Biochemist: A tryptophan, set between a glycine and a methionine on one strand, marks this site on S-protein homolog 6 from Arabidopsis thaliana.

The target sequence is: LQHDGKVFPMKGPLTRVVIYNDNDYLLGVHCKSRDDDHGFHILQKGGLYGWMFYVNFMNSTLYFCGFSQEQVKKGVFDIYKAVRDSSRCRNCTWEAKEDGIYGYGEIPKKNPLFYKWLM

The starting antibody Fv is: VH: QVQLVQSGAEVKKPGASVKVSCKAFGYTFTYYVIHWVRQAPGQGLEWVGWIDFYSGRTRYAQKFQGRVTMTRDTSISTAYMELSRLRSDDTAVYYCARTNLSPFYSPLDYWGQGTMVTVSS VL: DIQMTQSPSSVSASVGDRVTIACQASQSISTNLNWYQQRPGKAPQLLIYKASTLHSGVPSRFSGSGSGTDFTLTINSLQPEDFATYYCQQDLDSVWTFGGGTKLEIK

The two are predicted to dock like this:
């Protein structure tokens, strides 16, 4: 769409989010956005779960995910938040490990441990 | 425009190894996962494994653990599958196919043309 | 691993017929079920994903249904180009499996 001679893109850049389970146990993952509930998924060791989306032009895209082990809640975390993540990754990789969730992208953070599991 | 182009047919003896290539065209290949699927003559489709083109991480069917290695070279947009210690029952057409990651489904939406691997004495 | 069982293994039918092909999963896979068509000598092609959604360019005479463990592919008013082998495939977990295939032959 154009307005006053400027082009306002309908969509921001294409972004990929992938979550790997690097734990020795089955990891439950349940991700949601405002408009979508992705449903519950179980990741085997070394398994991946991911999706692609365009970041909205309002920079308000948010996906949050609940994690569990054998139905025991391990935490709910923001796995993609455009205000934080749009400047650091287009291929946003998350690794669930024993101590928490590590985040990686094209412009890495100093400390890749984004979240510790809830006790 | 999306296209997966595979290397040519191979004839091998039992005990040898084969390495099949799959070159990707027409899409942002680092956003996708490449699967390998084989089909013995007159038989059905059998999943061999996948490689995440971005990370290089892999997952293999149990049947192939220890004999298959999947790799990729991001500089030339090419995925590889190497199968070692070949047996006559590894004779098959080997396909690469990509998946379009989705929160609900991950179909194999584009397939290579296939590579015939024949294992004979 | 989730096992996928297709039936029948083959079916003979005439142009214009309605054909139904079944696929059963060994455990619930929700709607994580894809269908592929493979014409003789060709690579498989995606036909239906998420149990019932037609892939781009697939004729409306194809339809899919089911959830959980039981799924069907239906072809209304068969055409000559529909004589092929059909495979179901689950994509619920990180270890993917195919059904054994159903060969659709001209009567």
């Amino acid at each position: 769409l154009q307005h006053d001679g400027k082009v306002f893109p309908m969509k921001g850049p294409l972004t990929r989010v992938v979550i790997y389970n690097d734990n020795d146990y089955l990891l439950g993952v349940h991700c949601k956005s405002r408009d979508d509930d992705h449903g519950f998924h179980i990741l085997q060791k070394g398994g991946l779960y991911g999706w692609m989306f365009y970041v909205n032009f309002m920079n308000s895209t948010l996906y949050f995910c609940g994690f569990s082990q054998e139905q025991v809640k391990k935490g709910v975390f923001d796995i993609y938040k455009a205000v934080r993540d749009s400047s650091r990754c287009r291929n946003c990789t998350w690794e669930a490990k024993e101590d928490g969730i590590y985040g990686y992208g094209e412009i890495p953070k100093k400390n890749p441990l984004f979240y510790k599991w809830l006790m | 425009q999306v296209q997966l182009v595979q290397s040519g047919a191979e004839v091998k003896k039992p005990g040898a190894s084969v390495k099949v290539s799959c070159k990707a065209f027409g899409y942002t290949f680092t956003y996708y996962v490449i699967h390998w699927v084989r089909q013995a003559p007159g038989q059905g489709l059998e999943w061999v494994g996948w490689i995440d083109f971005y990370s290089g991480r892999t997952r293999y069917a149990q049947k192939f653990q220890g004999r298959v290695t999947m790799t990729r070279d991001t500089s030339i947009s090419t995925a590889y599958m190497e199968l070692s210690r070949l047996r006559s029952d590894d004779t098959a057409v080997y396909y690469c196919a990509r998946t379009n990651l989705s929160p609900f489904y991950s179909p194999l939406d584009y397939w290579g043309q296939g590579t015939m691997v024949t294992v004979s004495s | 691993d989730i096992q996928m069982t297709q039936s029948p293994s083959s079916v003979s039918a005439s142009v214009g017929d309605r054909v139904t092909i079944a696929c059963q999963a060994s455990q619930s896979i929700s709607t994580n079920l894809n269908w592929y068509q493979q014409r003789p000598g060709k690579a498989p092609q995606l036909l239906i994903y998420k149990a019932s959604t037609l892939h781009s360019g697939v004729p409306s005479r194809f339809s899919g249904s089911g959830s959980g463990t039981d799924f069907t592919l239906t072809i209304n008013s068969l055409q000559p180009e529909d004589f092929a082998t059909y495979y179901c495939q689950q994509d619920l977990d990180s270890v993917w499996t195919f059904g054994g295939g159903t060969k659709l032959e001209i009567k």

Structural biologist: The structures here are computed, so every effect on binding is a prediction rather than a measurement. Numbering runs sequentially along each chain. I call antibody residues heavy or light, and all others belong to the target.

Initially, heavy Tyr31 lies against Leu14, Thr15, Arg16 and Met52. In CDR-H2, heavy Trp50, heavy Asp52 and heavy Arg57 gather around Tyr20, while CDR-H3 reaches His38 and that tryptophan, Trp51.

Biochemist: Take heavy Y32H/P103G. Heavy Tyr32 rests on Met52, while heavy Pro103 touches His38 and Trp51, its backbone hydrogen-bonding to His41 and Tyr49. Is this affinity-enhancing, affinity-reducing or neutral?

Structural biologist: Affinity-reducing, by prediction. Heavy His32 still meets Met52, and heavy Gly103 trades the proline's contacts for a backbone bond with Gly50. The smaller, more polar histidine may cover methionine less well, but neither substitution is isolated.

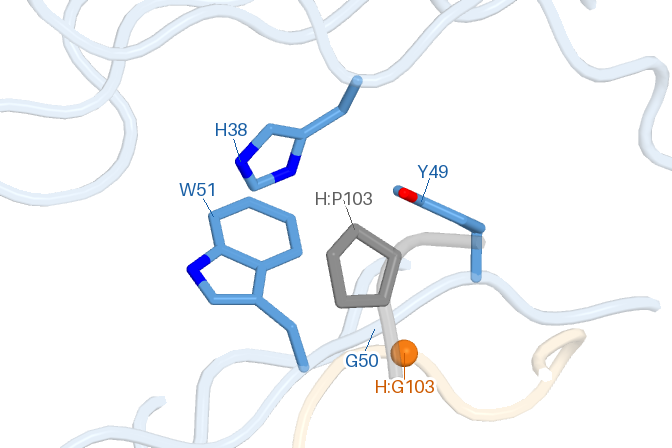
Heavy P103G near His38, Tyr49, Gly50 and Trp51, with the old side chain gray, the new residue orange and the target blue. Here and below, any dashes link polar atoms that lie close in one sampled model; the text counts only contacts that most of the models share.

Biochemist: Heavy Phe104 touches His38, and light Ser94 touches Gly47. Does heavy F104Q/light S94H bind less well than the parent sequence?

Structural biologist: No, just as well in the model. Both contacts survive, the glutamine hydrogen-bonds to the His38 backbone, and the histidine to Gln44. Such bonds may only repay the cost of displacing water.

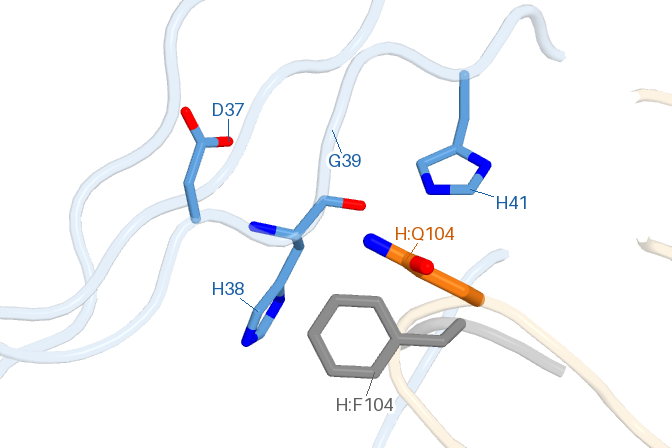
Heavy F104Q beside Asp37, His38 and His41.

Biochemist: Heavy L101P/P103S changes the leucine lying against Arg16 and the proline on Trp51. Would I regret ordering it?

Structural biologist: Not really; predicted binding is unchanged. Heavy Pro101 meets Met52 and bonds to its backbone, perhaps compensating for heavy Ser103, which only grazes Trp51.

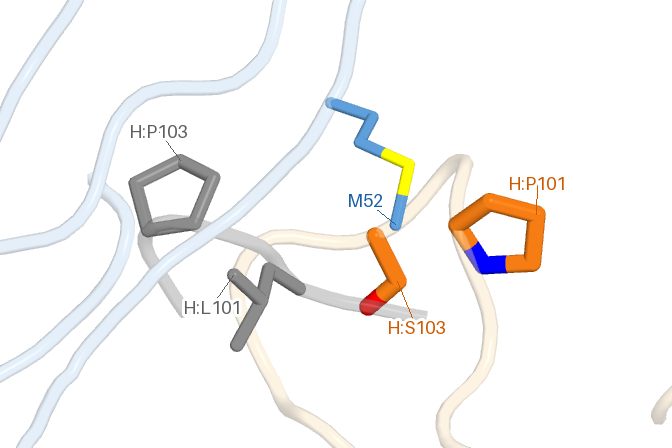
Heavy L101P/P103S near Met52, with the parent overlaid on the new pose.

Biochemist: Should I expect a boost from heavy L101Y/P103G/light D93T? It alters those same positions plus light Asp93, which skims Gln44.

Structural biologist: No, expect no change. Heavy Tyr101 reaches Leu14 and hydrogen-bonds to the target's Tyr54, but the glycine and threonine make only faint contact, and heavy Arg59 loses its bond to Gln44. Gains and losses plausibly cancel.

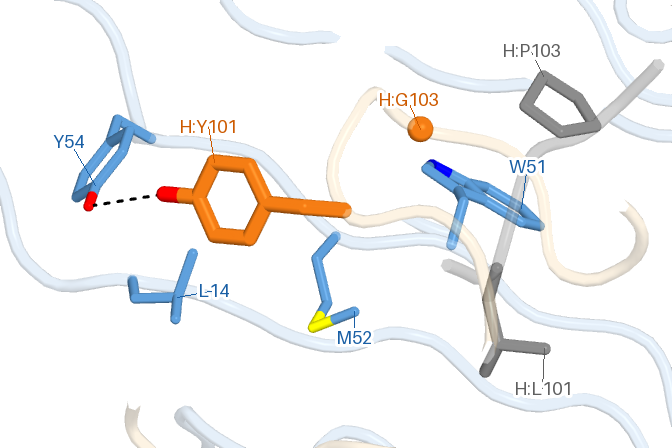
Heavy L101Y/P103G near the target's Leu14, Trp51, Met52 and Tyr54, parent overlaid.

Biochemist: How would you classify heavy L101P/P103S/light D93L, again replacing the residues by Arg16, Trp51 and Gln44?

Structural biologist: As affinity-reducing in the model. Light Leu93 finds Ile42, but the pose shifts, heavy Pro101 scarcely reaches Met52, and heavy Tyr31 loses its bond to the Leu14 backbone. The heavy pair alone looks neutral, so the added leucine seems to unsettle this particular combination.

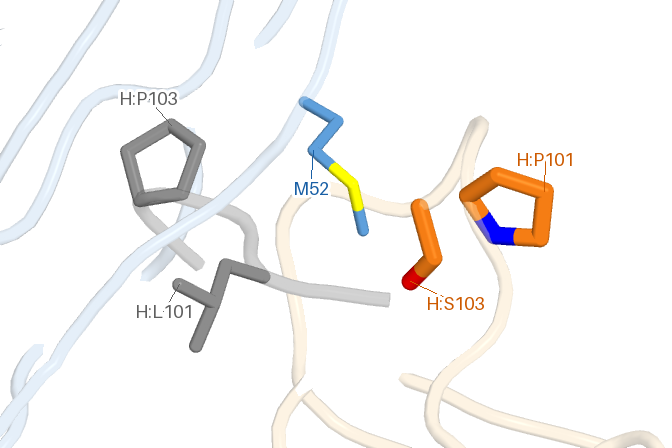
Heavy L101P/P103S beside Met52, parent overlaid.

Biochemist: Heavy Asp52 forms a salt bridge with Arg16 and a hydrogen bond with Tyr20, while heavy Tyr105 has no consistent partner. Does heavy D52S/P103G/Y105T, which also removes the proline on Trp51, bind less well?

Structural biologist: Yes, far less well, the prediction says. The antibody adopts a different pose, with heavy Ser52 bonding to Glu70 and the other new residues just brushing the target. Losing the aspartate's charge pairing is a plausible cause, though the substitutions come together.

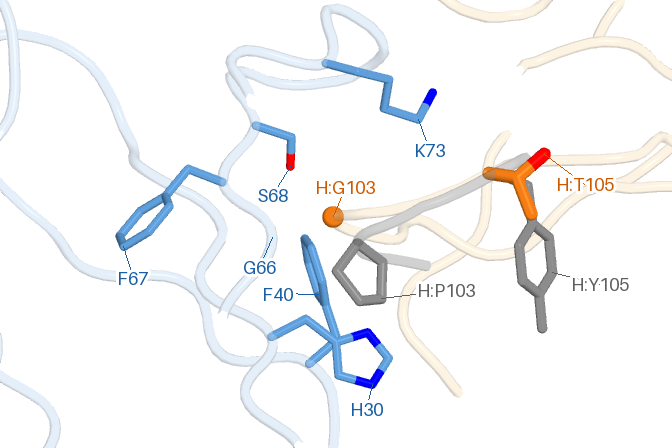
Heavy P103G/Y105T near His30, Phe40, Phe67 and Lys73, parent overlaid.

Biochemist: Is heavy L101F/P103G an order I'd regret? It gives up the leucine on Arg16 and the proline on His38 and Trp51.

Structural biologist: Not really; computed binding holds level. Heavy Phe101 spreads across Arg16, Val18, Leu48 and Gly50 through Met52, while heavy Gly103 hardly touches. The ring may simply replace what the proline supplies.

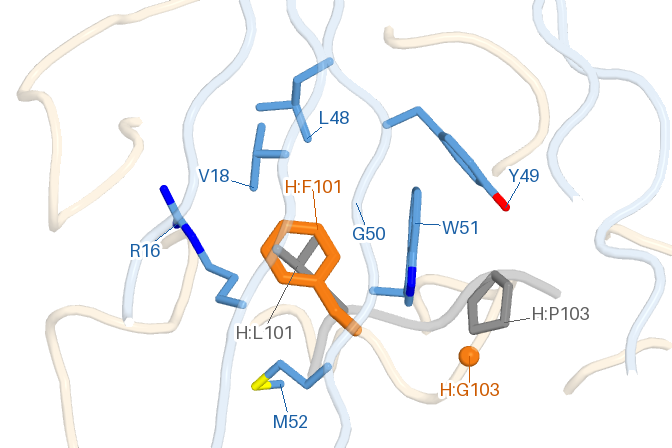
Heavy L101F/P103G among Arg16, Val18, Trp51 and Met52.

Biochemist: Should heavy Y31L/D52Q boost binding? It replaces the tyrosine spanning Leu14 to Arg16 and the aspartate holding Arg16 and Tyr20.

Structural biologist: No, expect a steep decline. No reliable pose emerges, so I cannot describe new contacts. Both candidates lacking heavy Asp52 fare badly, suggesting its charge matters, although losing the ring could also hurt.

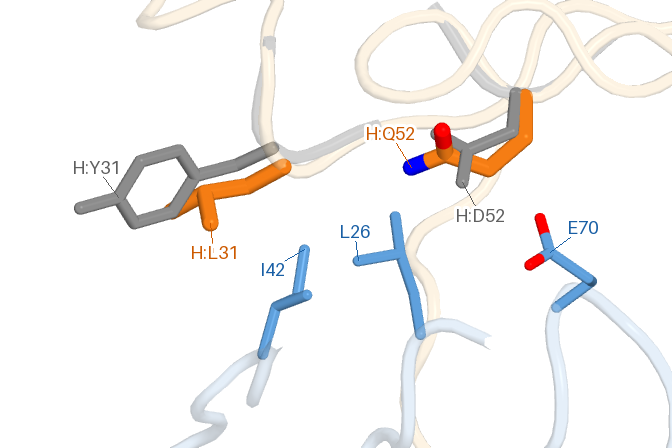
Heavy Y31L/D52Q with Leu26, Ile42 and Glu70, parent overlaid.

Biochemist: Classify heavy P103Y/light D93Q, replacing the proline against Trp51 and the aspartate grazing Gln44.

Structural biologist: Predicted neutral, so the starting design remains the parent sequence. Heavy Tyr103 finds no lasting contact. Light Gln93 touches Ile42 and bonds to Gln44 as heavy Arg59 loses its own bond there, possibly an even exchange.

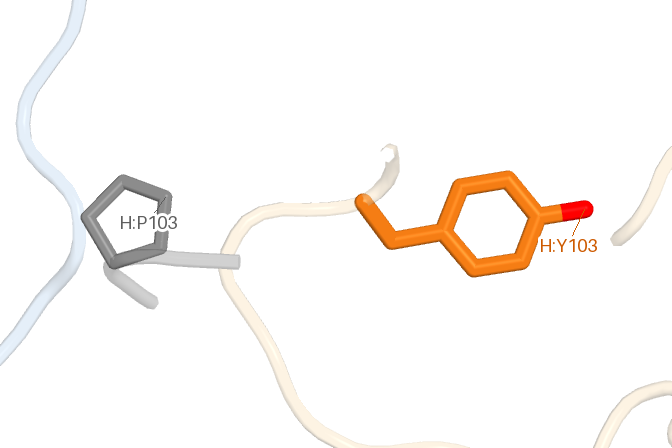
Heavy P103Y, parent overlaid, with no target residue close enough to draw.

Biochemist: Heavy Ser55 hydrogen-bonds to Tyr20, and light Leu92 has no regular partner. Does heavy S55T/light L92Y bind less well than the parent sequence?

Structural biologist: No, it is predicted to bind better, and both substitutions carry forward. Heavy Thr55 keeps the bond, and light Tyr92 reaches Ile42. Threonine's branching may steady its hydroxyl, and the ring may bury more surface, but their shares are unresolved.

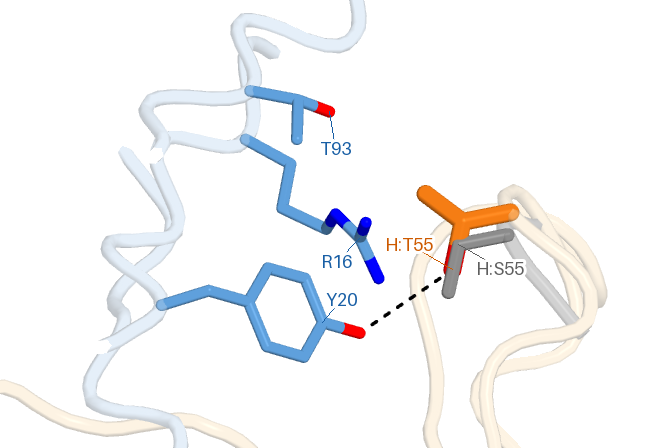
Heavy S55T beside Arg16, Tyr20 and Thr93.

Biochemist: Light Asp93 now rests against Gln44 and hydrogen-bonds to it, and heavy Pro103 sits as before. Would I regret heavy P103G/light D93T?

Structural biologist: Not really; modelled binding is unchanged. Both new residues make only glancing contact, but heavy Leu101 moves from Arg16 onto Gly50 and Trp51, which may compensate.

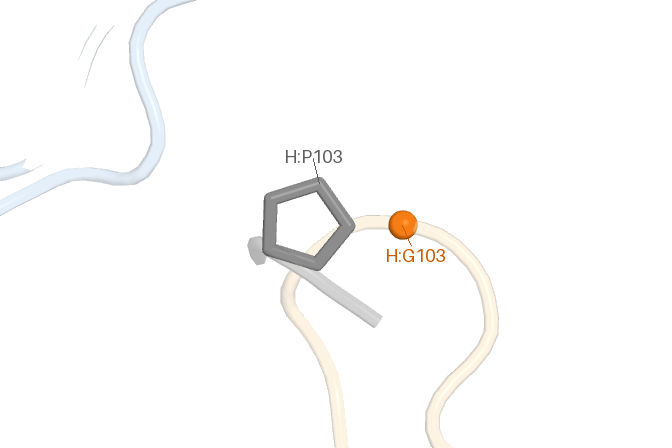
Heavy P103G, parent overlaid, with no target residue in drawing range.

Biochemist: Heavy P103S/F104S removes two rings that lean on His38. Should I expect a boost?

Structural biologist: No, expect no change. Heavy Ser103 contacts little, but heavy Ser104 keeps His38 and its backbone bonds to Tyr49, while heavy Leu101 bonds to the Met52 backbone. The loop seems able to redistribute its contacts.

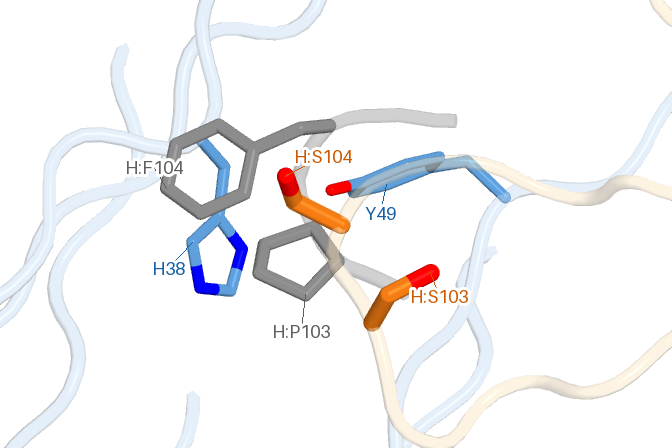
Heavy P103S/F104S near His38 and Tyr49, parent overlaid.

Biochemist: Heavy T30E/P103M/F104H changes that same pair plus heavy Thr30, whose backbone bonds to Asn91. Enhancing, reducing or neutral?

Structural biologist: Neutral, as computed. Heavy His104 engages Asp36, His38, Tyr49 and Trp51. That perhaps offsets the methionine finding no stable partner and the glutamate losing the Asn91 bond.

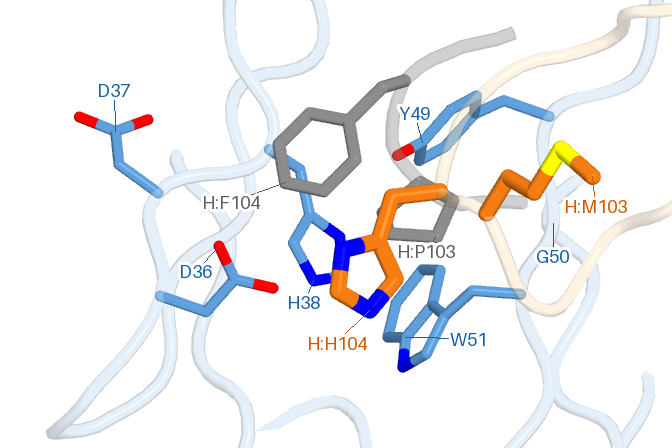
Heavy P103M/F104H near Asp36, His38, Tyr49 and Trp51.

Biochemist: Heavy Arg57 lies on Tyr20 and forms salt bridges with Asp22 and Glu95, while light Asp93 bonds to Gln44. Does heavy R57K/light D93L bind less well?

Structural biologist: No, just as well, by prediction. The lysine keeps Tyr20 and Glu95 but loses Asp22, and the leucine touches Gln44 without bonding. A positive charge near Glu95 may suffice.

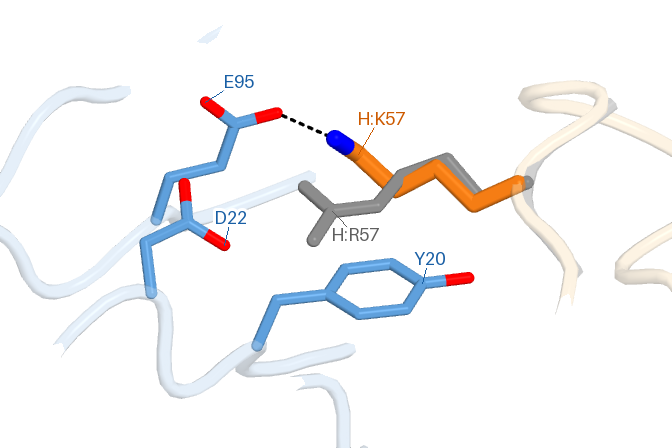
Heavy R57K with Tyr20, Asp22 and Glu95.

Biochemist: Would I regret heavy P103N/light Y92L, which replaces the proline on Trp51 and reverts the tyrosine on Ile42?

Structural biologist: Not really; expected binding stays level. Heavy Asn103 has no settled contact and light Leu92 only skims Ile42, while heavy Leu101 gains Trp51 and Met52. Either that compensates, or heavy Thr55 provides much of the earlier gain.

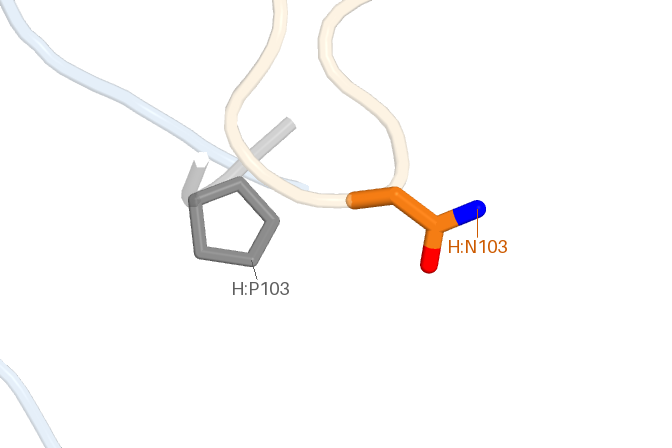
Heavy P103N, parent overlaid, with no target residue near enough to show.

Biochemist: Should I expect heavy F104S/light D93N to help, given the existing contacts with His38 and Gln44, respectively?

Structural biologist: No, expect no change. Both contacts fade to a brush, suggesting that neither original side chain is essential.

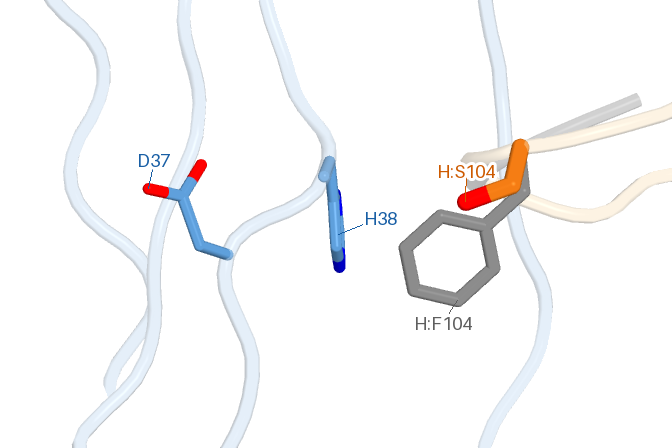
Heavy F104S beside Asp37 and His38.

Biochemist: Classify heavy L101Y/P103G, replacing the leucine on Arg16 and the proline on His38 and Trp51.

Structural biologist: Neutral in the prediction. Heavy Tyr101 covers Leu48 and Gly50 through Met52, but the glycine touches little and heavy Tyr31 loses Thr15 and Arg16. The new packing apparently comes at a price.

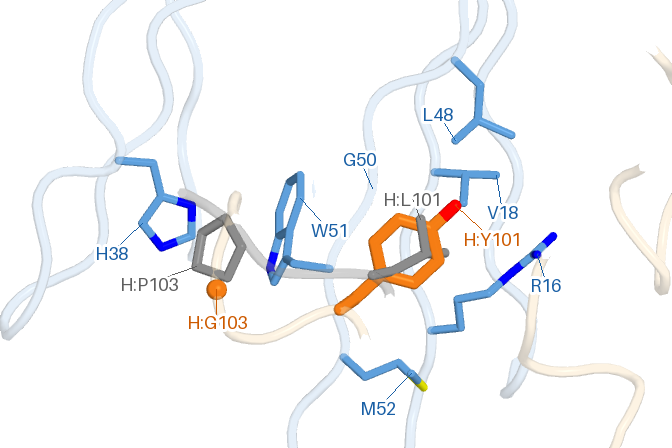
Heavy L101Y/P103G among Arg16, Leu48, Trp51 and Met52.

Biochemist: Heavy T99R/L101Y/P103G replaces those same residues plus heavy Thr99, which has no dependable target contact. Does it bind less well than the parent sequence?

Structural biologist: No, slightly better in the model, and all three carry forward. Heavy Arg99 hydrogen-bonds to the Leu48 backbone. Heavy Tyr101 covers Arg16 and Gly50 through Met52, bonding backbone to backbone with Met52, while the glycine stays peripheral. Only the arginine distinguishes this from the previous candidate, so it seems to supply the small gain, perhaps by helping seat the loop.

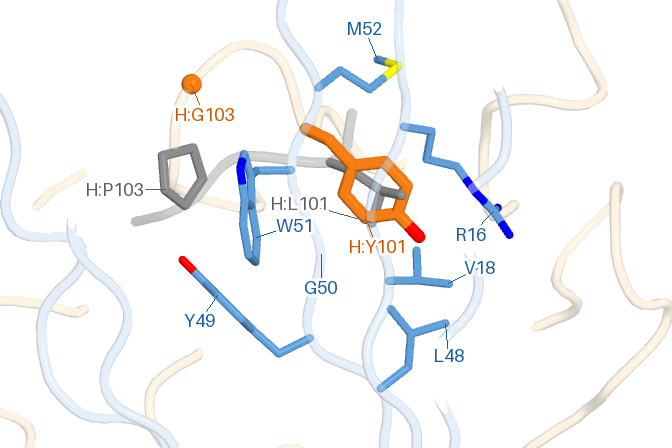
Heavy L101Y/P103G alongside Arg16, Val18 and Leu48 through Met52.

Biochemist: Heavy Arg59 now rests on Gly46, and heavy Ser102 just grazes Met52. Is heavy R59L/S102Y something I'd regret ordering?

Structural biologist: No, it improves predicted binding and becomes the parent sequence. Heavy Leu59 keeps Gly46, heavy Tyr102 lies against Leu14 and Met52, and heavy Gly103 gains a backbone bond with Met52. The bonds from heavy Arg99 to Leu48 and heavy Phe104 to Tyr49 disappear. Covering hydrophobic side chains with a ring is a plausible reason for the gain, although the leucine may contribute too.

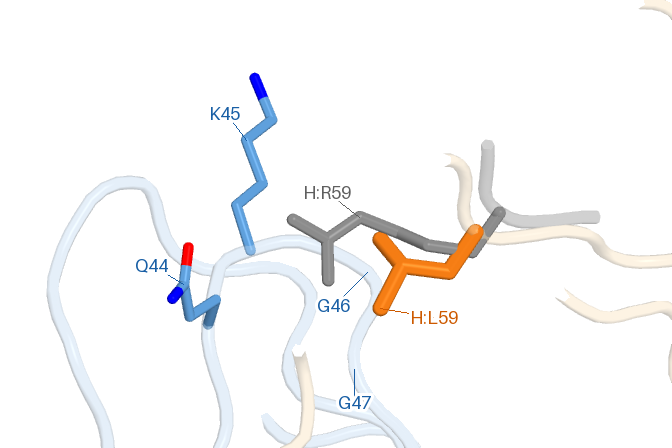
Heavy R59L beside Gln44, Lys45, Gly46 and Gly47.

Biochemist: Which candidate comes out best overall?

Structural biologist: That one, with a confidently modelled interface and far better predicted binding than the start. It carries heavy S55T/R59L/T99R/L101Y/S102Y/P103G and light L92Y.

Its sequence is: VH: QVQLVQSGAEVKKPGASVKVSCKAFGYTFTYYVIHWVRQAPGQGLEWVGWIDFYTGRTLYAQKFQGRVTMTRDTSISTAYMELSRLRSDDTAVYYCARRNYYGFYSPLDYWGQGTMVTVSS VL: DIQMTQSPSSVSASVGDRVTIACQASQSISTNLNWYQQRPGKAPQLLIYKASTLHSGVPSRFSGSGSGTDFTLTINSLQPEDFATYYCQQDYDSVWTFGGGTKLEIK

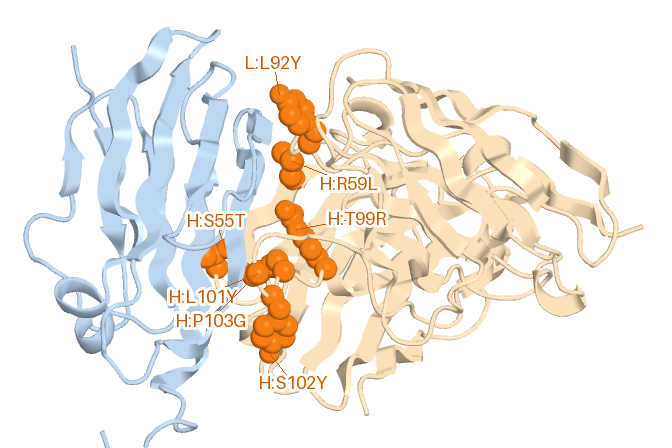
The whole final complex, with the target pale blue, the antibody pale orange and side chains that differ from the start as orange spheres.

Biochemist: So what does this target want from a binder?

Structural biologist: The predictions favor a polar anchor beside aromatic packing. The anchor has an acid at heavy 52 for Arg16 and Tyr20, a small hydroxyl side chain at heavy 55 for Tyr20, and a positive charge at heavy 57 for Glu95. Heavy Trp50 covers Tyr20 and Leu48, while tyrosines at heavy 31, 32, 101 and 102 surround Met52 and extend to Leu14 and Trp51.

They also favor CDR-H3 backbone bonding to Met52, with arginine at heavy 99 giving a slight edge alongside heavy Tyr101 and heavy Gly103. Light Tyr92 and its neighbors cover Phe40, Ile42 and Gln44. Heavy 103, heavy 104 and light 93 accept varied side chains in most combinations, and extra hydrogen bonds from those side chains bring no clear gain.

They argue against combinations that remove heavy Asp52 and, less certainly, against replacing heavy Tyr31 or heavy Tyr32, though none of these changes appears alone. They also disfavor pairing light D93L with heavy L101P/P103S, where a new hydrophobic contact comes with a shifted pose and lost hydrogen bonds.